Designing a minibinder against an ASCH domain-containing protein

The target is an ASCH domain-containing protein: MGSETHSQEKIERFWEEFLMKTGRPDTIEYLDVFHFELTEKWANELLRLVLIGQKKATASSLWSYEIEGERLPEVGDLSIVTDWEGTPRCVIKTTAVTIIPFSEITYDICKREGEDDTLESWRAGHIRFYKEEGSQIGYEFNEDMPVVFEDFEVVYKANGDGSC

The starting binder is: PSLESALPQIRELMLIARRIKEVGNRDKAEWARLLAEFREKGARLEAEYGPYLQKGWFNVKVRVLPKQ

Modelled complex:
Amino acid sequence: MGSETHSQEKIERFWEEFLMKTGRPDTIEYLDVFHFELTEKWANELLRLVLIGQKKATASSLWSYEIEGERLPEVGDLSIVTDWEGTPRCVIKTTAVTIIPFSEITYDICKREGEDDTLESWRAGHIRFYKEEGSQIGYEFNEDMPVVFEDFEVVYKANGDGSC
Amino acid sequence: PSLESALPQIRELMLIARRIKEVGNRDKAEWARLLAEFREKGARLEAEYGPYLQKGWFNVKVRVLPKQ
């Protein structure tokens, strides 16, 4: 019961505070509440990159969306990014959604993810991921795979740890 | 330990993250159990293989609240 219930309460209070402080109607809903990555170190590091304005995008497989039946992100969507423990840290707003074949992604595009210093590094990591994902859900990565490239901006930040 | 030996654990975590998303708000107890399992196994992966993991290798979002 513990940390998951506590995290839900923190998230609900954070969202209400966001709406109030930014003058948004109380009917506005978030799309998602999430952290990045598989481990605490990288979940918190990618969050840090978002908070300092270095990570401004995320890339996903269009084939994953199709297979899983998920709707694509849309401009204006609001999401909450948390740390590993589920404590809300910021609200991001989707500012662009572009479908780009993997082979056509340039460094000027992928650098907005803020995670890699070169196109080669970005490509190597993403090819590895898409091959694993495809193996699990039933697509086969190739250079023509359409990538859903989502740009976003931070529109609200938590003020600090807030606890004693 | 090596990256190759970590792959089964990585694949398991990816599957759990997908299950968390799939369950959504249909079964909050199952969602909570899956998230707890993810965090336990993620900690285990990090303890054993942390030096071999690089940021951005696995583009995974872990949904930490079941609301749609």
């Amino acid at each position: 019961m513990g940390s998951e219930t506590h995290s839900q309460e923190k998230i609900e209070r954070f969202w209400e505070e966001f709406l109030m402080k930014t003058g948004r109607p109380d009917t506005i809903e978030y799309l998602d509440v999430f952290h990045f990555e598989l481990t605490e170190k990288w979940a918190n590091e990618l969050l840090r990159l978002v908070l300092i304005g270095q990570k401004k995008a995320t890339a996903s497989s269009l084939w994953s969306y199709e297979i899983e039946g998920e709707r694509l992100p849309e401009v204006g969507d609001l999401s909450i990014v948390t740390d590993w423990e589920g404590t809300p840290r910021c609200v991001i707003k989707t500012t662009a959604v572009t479908i780009i074949p993997f082979s056509e992604i340039t460094y000027d595009i992928c650098k907005r993810e803020g995670e890699d210093d070169t196109l080669e590094s970005w490509r190597a990591g993403h090819i590895r991921f898409y091959k694993e994902e495809g193996s699990q859900i039933g697509y086969e990565f190739n250079e023509d795979m359409p990538v859903v490239f989502e740009d976003f901006e931070v529109v609200y930040k938590a003020n600090g740890d807030g606890s004693c | 330990p090596s990256l190759e030996s970590a792959l089964p654990q990585i694949r398991e975590l990816m599957l759990i993250a997908r299950r968390i998303k799939e369950v959504g708000n249909r079964d909050k107890a199952e969602w909570a159990r899956l998230l707890a399992e993810f965090r336990e196994k993620g900690a285990r992966l990090e303890a054993e293989y942390g030096p071999y993991l690089q940021k951005g290798w696995f583009n995974v979002k872990v949904r930490v609240l079941p609301k749609q």

Every structure and binding effect described here is a computational prediction, not a measurement.

The first mutant has phenylalanine in place of Trp57 and isoleucine in place of Val64, both in binder loops. Trp57 rests against the target's Gly125 and Arg128, while Val64 pairs backbones with target Val33 and touches Thr82. The modeled complex suggests that binding is about unchanged, so the starting design remains the baseline. Phe57 only grazes its neighbors, while Ile64 keeps the backbone bond and meets target Phe34 and His35. Both substitutions preserve the side chain's character, which may explain the tolerance.

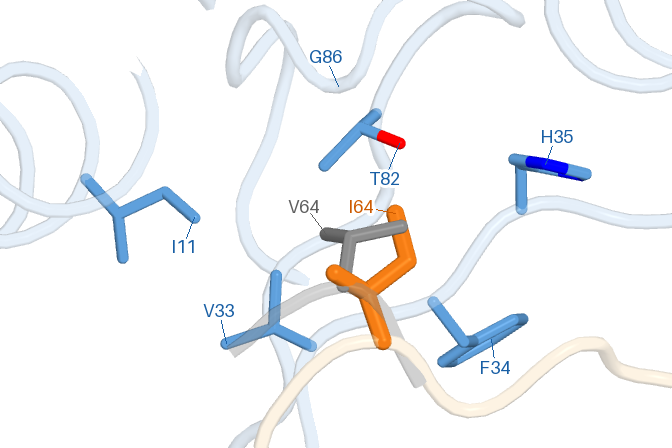
Isoleucine (orange) in place of Val64 (gray), with target residues including Val33, Phe34 and His35 in blue. Throughout, dashed lines are the polar contacts of just the one model drawn; the description keeps to bonds found in a majority of the models.

Next come arginine in place of Glu46, in the binder's second helix, and leucine in place of Lys67, in its tail. Glu46 touches target Thr39 and hydrogen-bonds to the backbone of Glu40 and Lys41, despite Glu40's like charge. Lys67 has no steady partner. This form is predicted to grip far less tightly and is discarded. No reliable binding position emerges. Arginine cannot accept hydrogen bonds from backbone amides as glutamate can, which may outweigh any charge benefit.

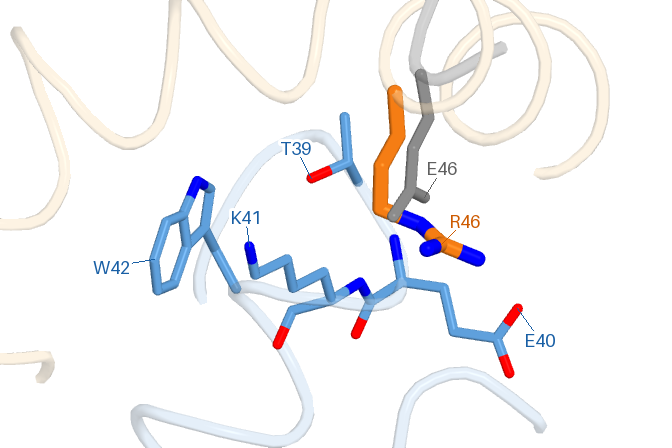
Arginine in place of Glu46, overlaid on the baseline pose, near target Thr39, Glu40 and Lys41.

Another mutant puts valine in place of both Arg18, in the first helix, and Lys55, in a loop. Arg18 forms a salt bridge with target Glu68 and contacts Gln136 and Ile137. Lys55 lies along target Trp42, Leu46, Leu49 and Glu115. The variant probably binds far worse and is set aside. Its placement becomes uncertain. Losing the salt bridge is a plausible cause, though either valine could contribute.

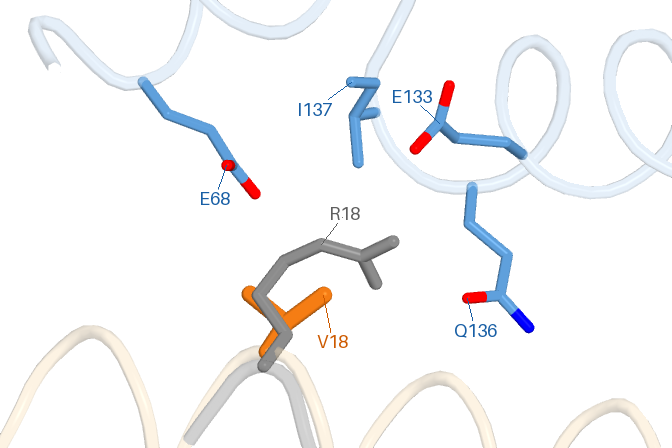
Valine in place of Arg18, overlaid on the baseline pose, near target Glu68, Gln136 and Ile137.

Now alanine goes in place of Ile10, in the first helix, and glycine in place of Gln54, in a loop. The old residues only brush target Leu38 and Trp42, respectively. This mutant is a keeper, predicted to bind better, and becomes the baseline. The new residues also make little contact, but binder Trp57 and Phe58 gain backbone hydrogen bonds to target Glu37. Glycine's flexibility may let the loop settle closer, although its effect is not separated from alanine's.

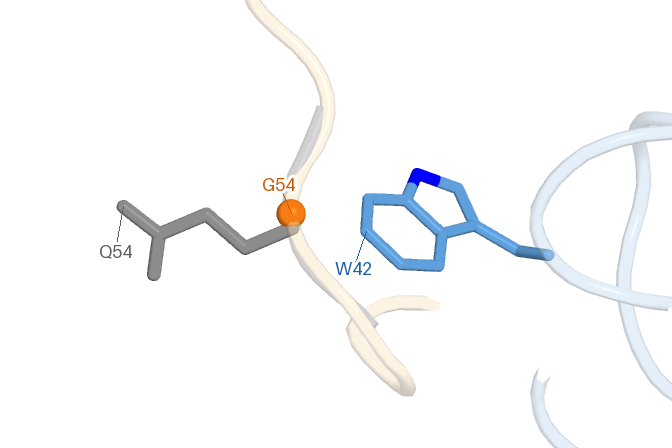
Glycine in place of Gln54, beside target Trp42.

The next mutant has asparagine in place of Lys55 and serine in place of Val62. Lys55 contacts target Trp42, Leu46 and Glu115, while Val62, in the binder's strand, pairs backbones with target His35 and leans against it. Modeling suggests that binding loosens greatly, so the baseline stays. No dependable complex forms in the model. Serine favors strands less than valine and offers less nonpolar surface, which could undermine the pairing.

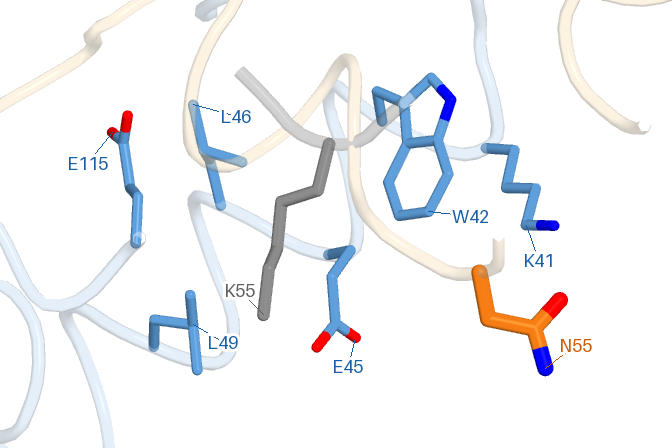
Asparagine in place of Lys55, overlaid on the baseline pose, near target Trp42, Leu46 and Glu115.

In the first helix, phenylalanine goes in place of Leu15 and glutamate in place of Arg18. Leu15 touches target Gln136, and Arg18 now bridges to target Glu68 and Glu133. This form is expected to grip less tightly and is not kept. Phe15 makes a backbone hydrogen bond to Gln136, while Glu18 sits near Glu68, likely turning attraction into repulsion.

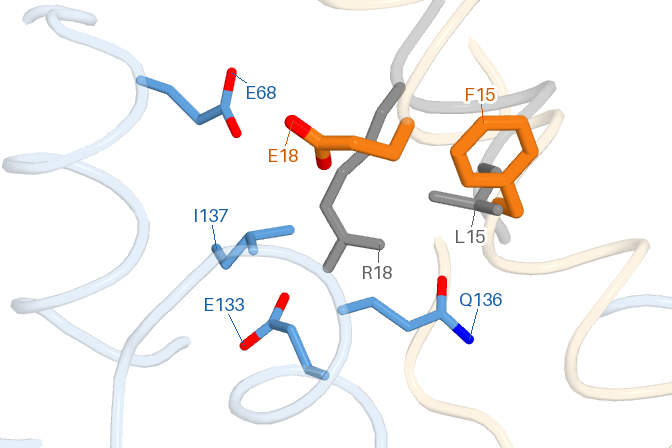
Glutamate in place of Arg18 and phenylalanine in place of Leu15, near target Glu68, Glu133 and Gln136.

Then come glycine in place of Ala29, in the second helix, and arginine in place of Val64. Ala29 has no steady contact, whereas Val64 pairs with target Val33 and also touches Phe34. The variant probably binds much worse, and the baseline holds. Arg64 still meets Val33 but loses the backbone bond. A site that accepts valine or isoleucine may be unsuited to a long, charged side chain, and glycine may also weaken the helix.

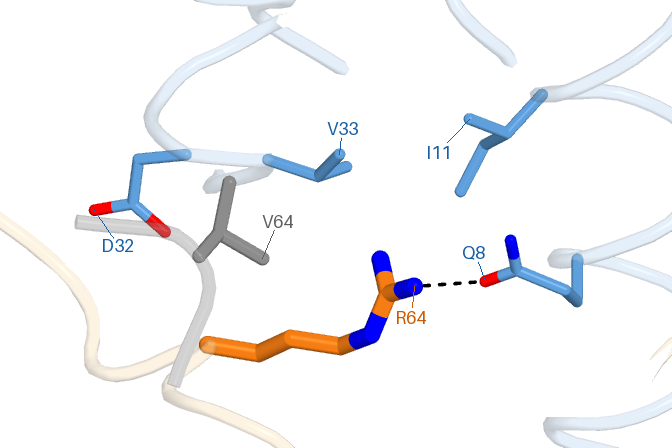
Arginine in place of Val64, with the old binder overlaid on the new pose, near target Asp32 and Val33.

The following mutant has leucine in place of Arg11, in the first helix, and histidine in place of Ala32, in the second. Arg11 forms a salt bridge with target Glu132, and Ala32 grazes target Glu4. This one is dropped, with weaker predicted binding. His32 remains marginal. Leu11 touches Glu132 but cannot pair with its charge, and binder Met14 loses contact with target Glu132 and Glu133, suggesting a less secure helix.

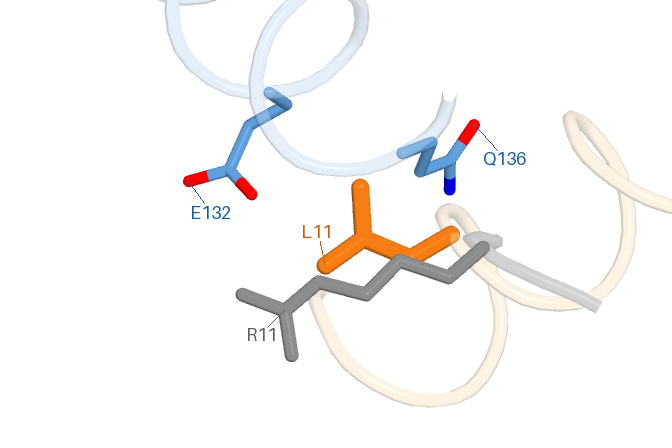
Leucine in place of Arg11, beside target Glu132 and Gln136.

Glutamine in place of Arg11 is next paired with serine in place of Val62. The old residues provide the salt bridge to target Glu132 and the strand pairing with target His35. The calculations suggest much looser binding, and the baseline is unchanged. The binder finds no convincing position. Both mutants containing Ser62 behave this way, casting suspicion on serine, though it is never tested alone.

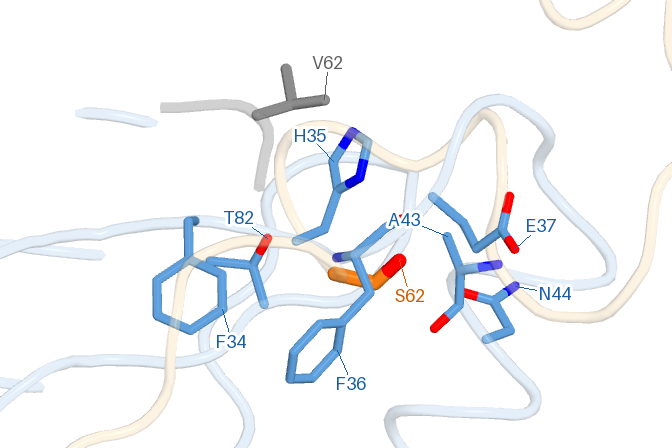
Serine in place of Val62, overlaid on the baseline pose, near target Phe34, His35 and Phe36.

In the second helix, arginine goes in place of Lys28 and histidine in place of Trp31. Lys28 has no steady partner, and Trp31 rests on target Glu4. This form is predicted to grip more tightly and becomes the baseline. Arg28 hydrogen-bonds to target Gln8, while His31 makes no lasting contact. Arginine's longer reach may account for the gain, but the histidine could matter too.

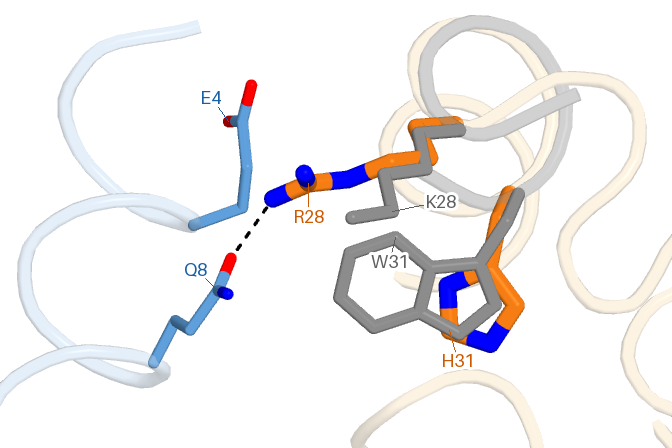
Arginine in place of Lys28 and histidine in place of Trp31, near target Glu4 and Gln8.

Next are proline in place of Met14, in the first helix, and asparagine in place of Phe58, in a loop. Met14 nestles among target Phe129, Glu132, Glu133 and Gln136. Phe58 touches target Leu38 and bonds through its backbone to Glu37. The variant probably binds far worse and is discarded. Pro14 touches only target Leu38, and Asn58 turns to target His126. Proline disrupts helices and asparagine removes a nonpolar ring, so either could be responsible.

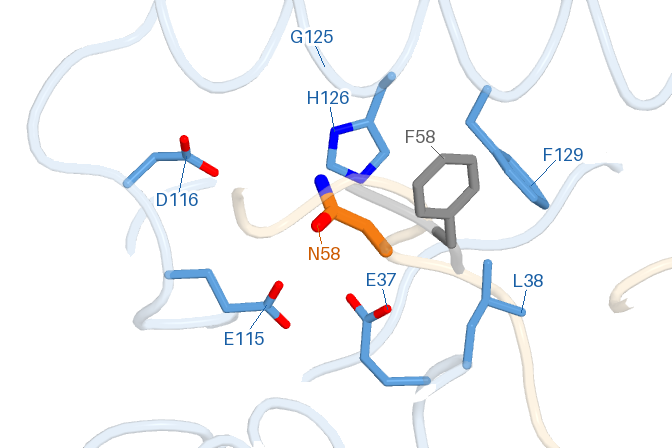
Asparagine in place of Phe58, near target Glu37, Leu38 and His126.

Another mutant puts arginine in place of both Met14, which lies against target Phe129 and its neighbors, and Lys55, which lies along target Trp42. It is dropped, with far weaker predicted binding. Arg14 gains a salt bridge to target Glu132 but leaves Phe129, and Arg55 adds a hydrogen bond to target Glu115's backbone. Binder Trp57 and Phe58 lose their bonds to target Glu37. The new polar contacts apparently cannot repay those losses.

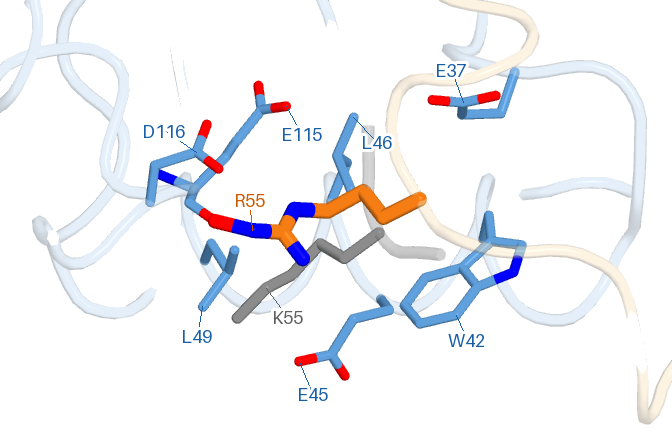
Arginine in place of Lys55, near target Trp42, Leu46 and Glu115.

In the tail, phenylalanine goes in place of Leu65 and glutamate in place of Gln68. Leu65 touches target Gln8 and Ile11, and Gln68 hydrogen-bonds to target Tyr30. The modeled complex suggests little change in binding, so the baseline stays. Phe65 additionally reaches target Tyr30 and Val33, while the binder's Glu68 loses contact. The effects may cancel, or both may be small.

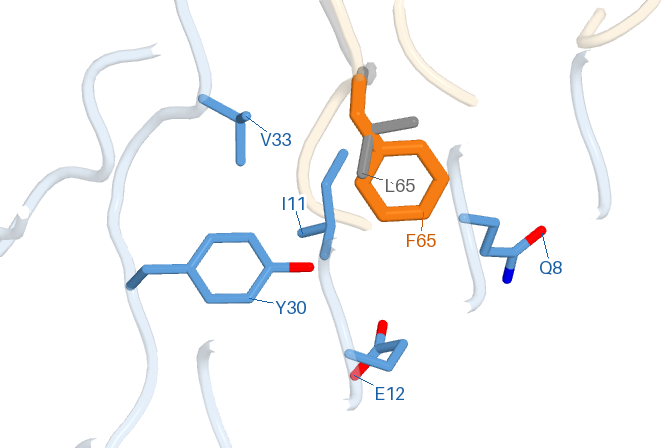
Phenylalanine in place of Leu65, among target Gln8, Ile11, Tyr30 and Val33.

Back in the second helix, glutamine goes in place of Arg28 and alanine in place of Arg39. Arg28 bonds to target Gln8, while Arg39 lies against target Trp84 and Glu85 and bonds to Trp84's backbone. This form is expected to grip less tightly and is not kept. Gln28 merely brushes target Glu4, and Ala39 hardly reaches Trp84. The shorter side chains probably cannot span these gaps.

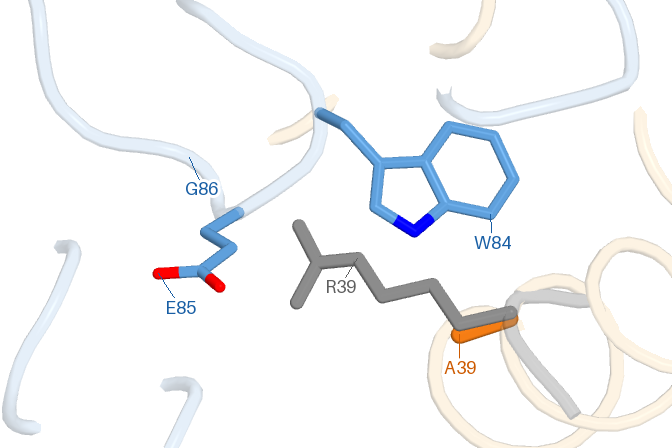
Alanine in place of Arg39, near target Trp84 and Glu85.

Now aspartate goes in place of Gly42, in the second helix, and glutamine in place of Arg63, in the strand. Gly42 sits lightly against target Leu38, Thr39 and Trp84, and Arg63 forms salt bridges with target Asp32 and Glu70. The variant probably binds much worse and is set aside. The binder shifts, Asp42 finds no partner, and Gln63 makes only glancing contact. Crowding at position 42 and lost charge pairing at 63 are both plausible causes.

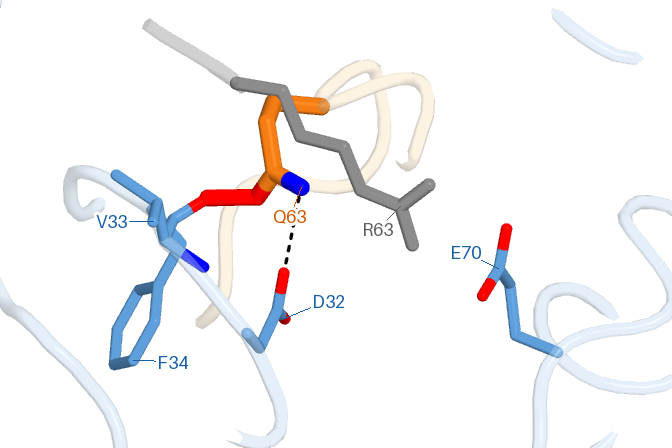
Glutamine in place of Arg63, near target Asp32 and Glu70.

Methionine in place of Leu7, in the first helix, comes with proline in place of Lys55. Leu7 grazes target Glu132, and Lys55 touches target Trp42, Leu46 and Glu115. The prediction is about even, with no gain or loss, so the baseline stands. Met7 settles against Glu132, and Pro55 keeps only Trp42. Lysine therefore seems dispensable here, and the earlier losses involving position 55 may owe much to the accompanying substitutions.

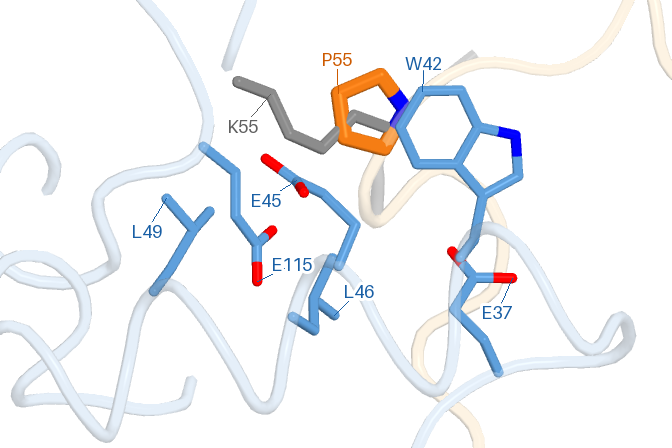
Proline in place of Lys55, near target Trp42, Leu46 and Glu115.

The best design carries Ala10, Arg28, His31 and Gly54, and is predicted, with a confidently modeled interface, to bind far better than the starting binder: PSLESALPQARELMLIARRIKEVGNRDRAEHARLLAEFREKGARLEAEYGPYLGKGWFNVKVRVLPKQ

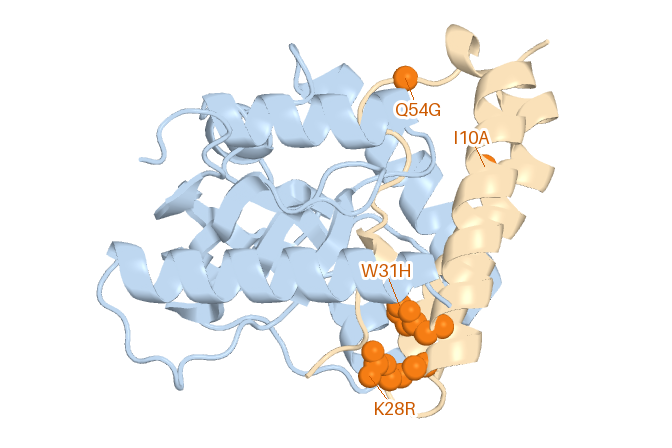
The final complex, with the target in pale blue, the binder in pale orange and the changed side chains as orange spheres.

Although paired substitutions leave individual roles uncertain, the predictions favor a binder whose Val60, Val62 and Val64 pair backbones with target Glu37, His35 and Val33. Valine suits position 62, and valine or isoleucine suits 64. They also favor glycine at 54, taken together with alanine at 10, and a loop that keeps its backbone bonds to target Glu37. Nonpolar Met14 and Phe58 cover target Phe129 and Leu38.

Around this core, the predictions favor arginines at binder positions 11, 18 and 63 facing the target's acidic residues, and at 28 and 39 reaching target Gln8 and Trp84. Binder Glu46 appears worth keeping for its bonds to the target backbone. Positions 55, 57 and 65 allow some variation. The models argue against removing those arginines, placing serine at 62, putting proline at 14, or introducing charge at 14, 42 or 64.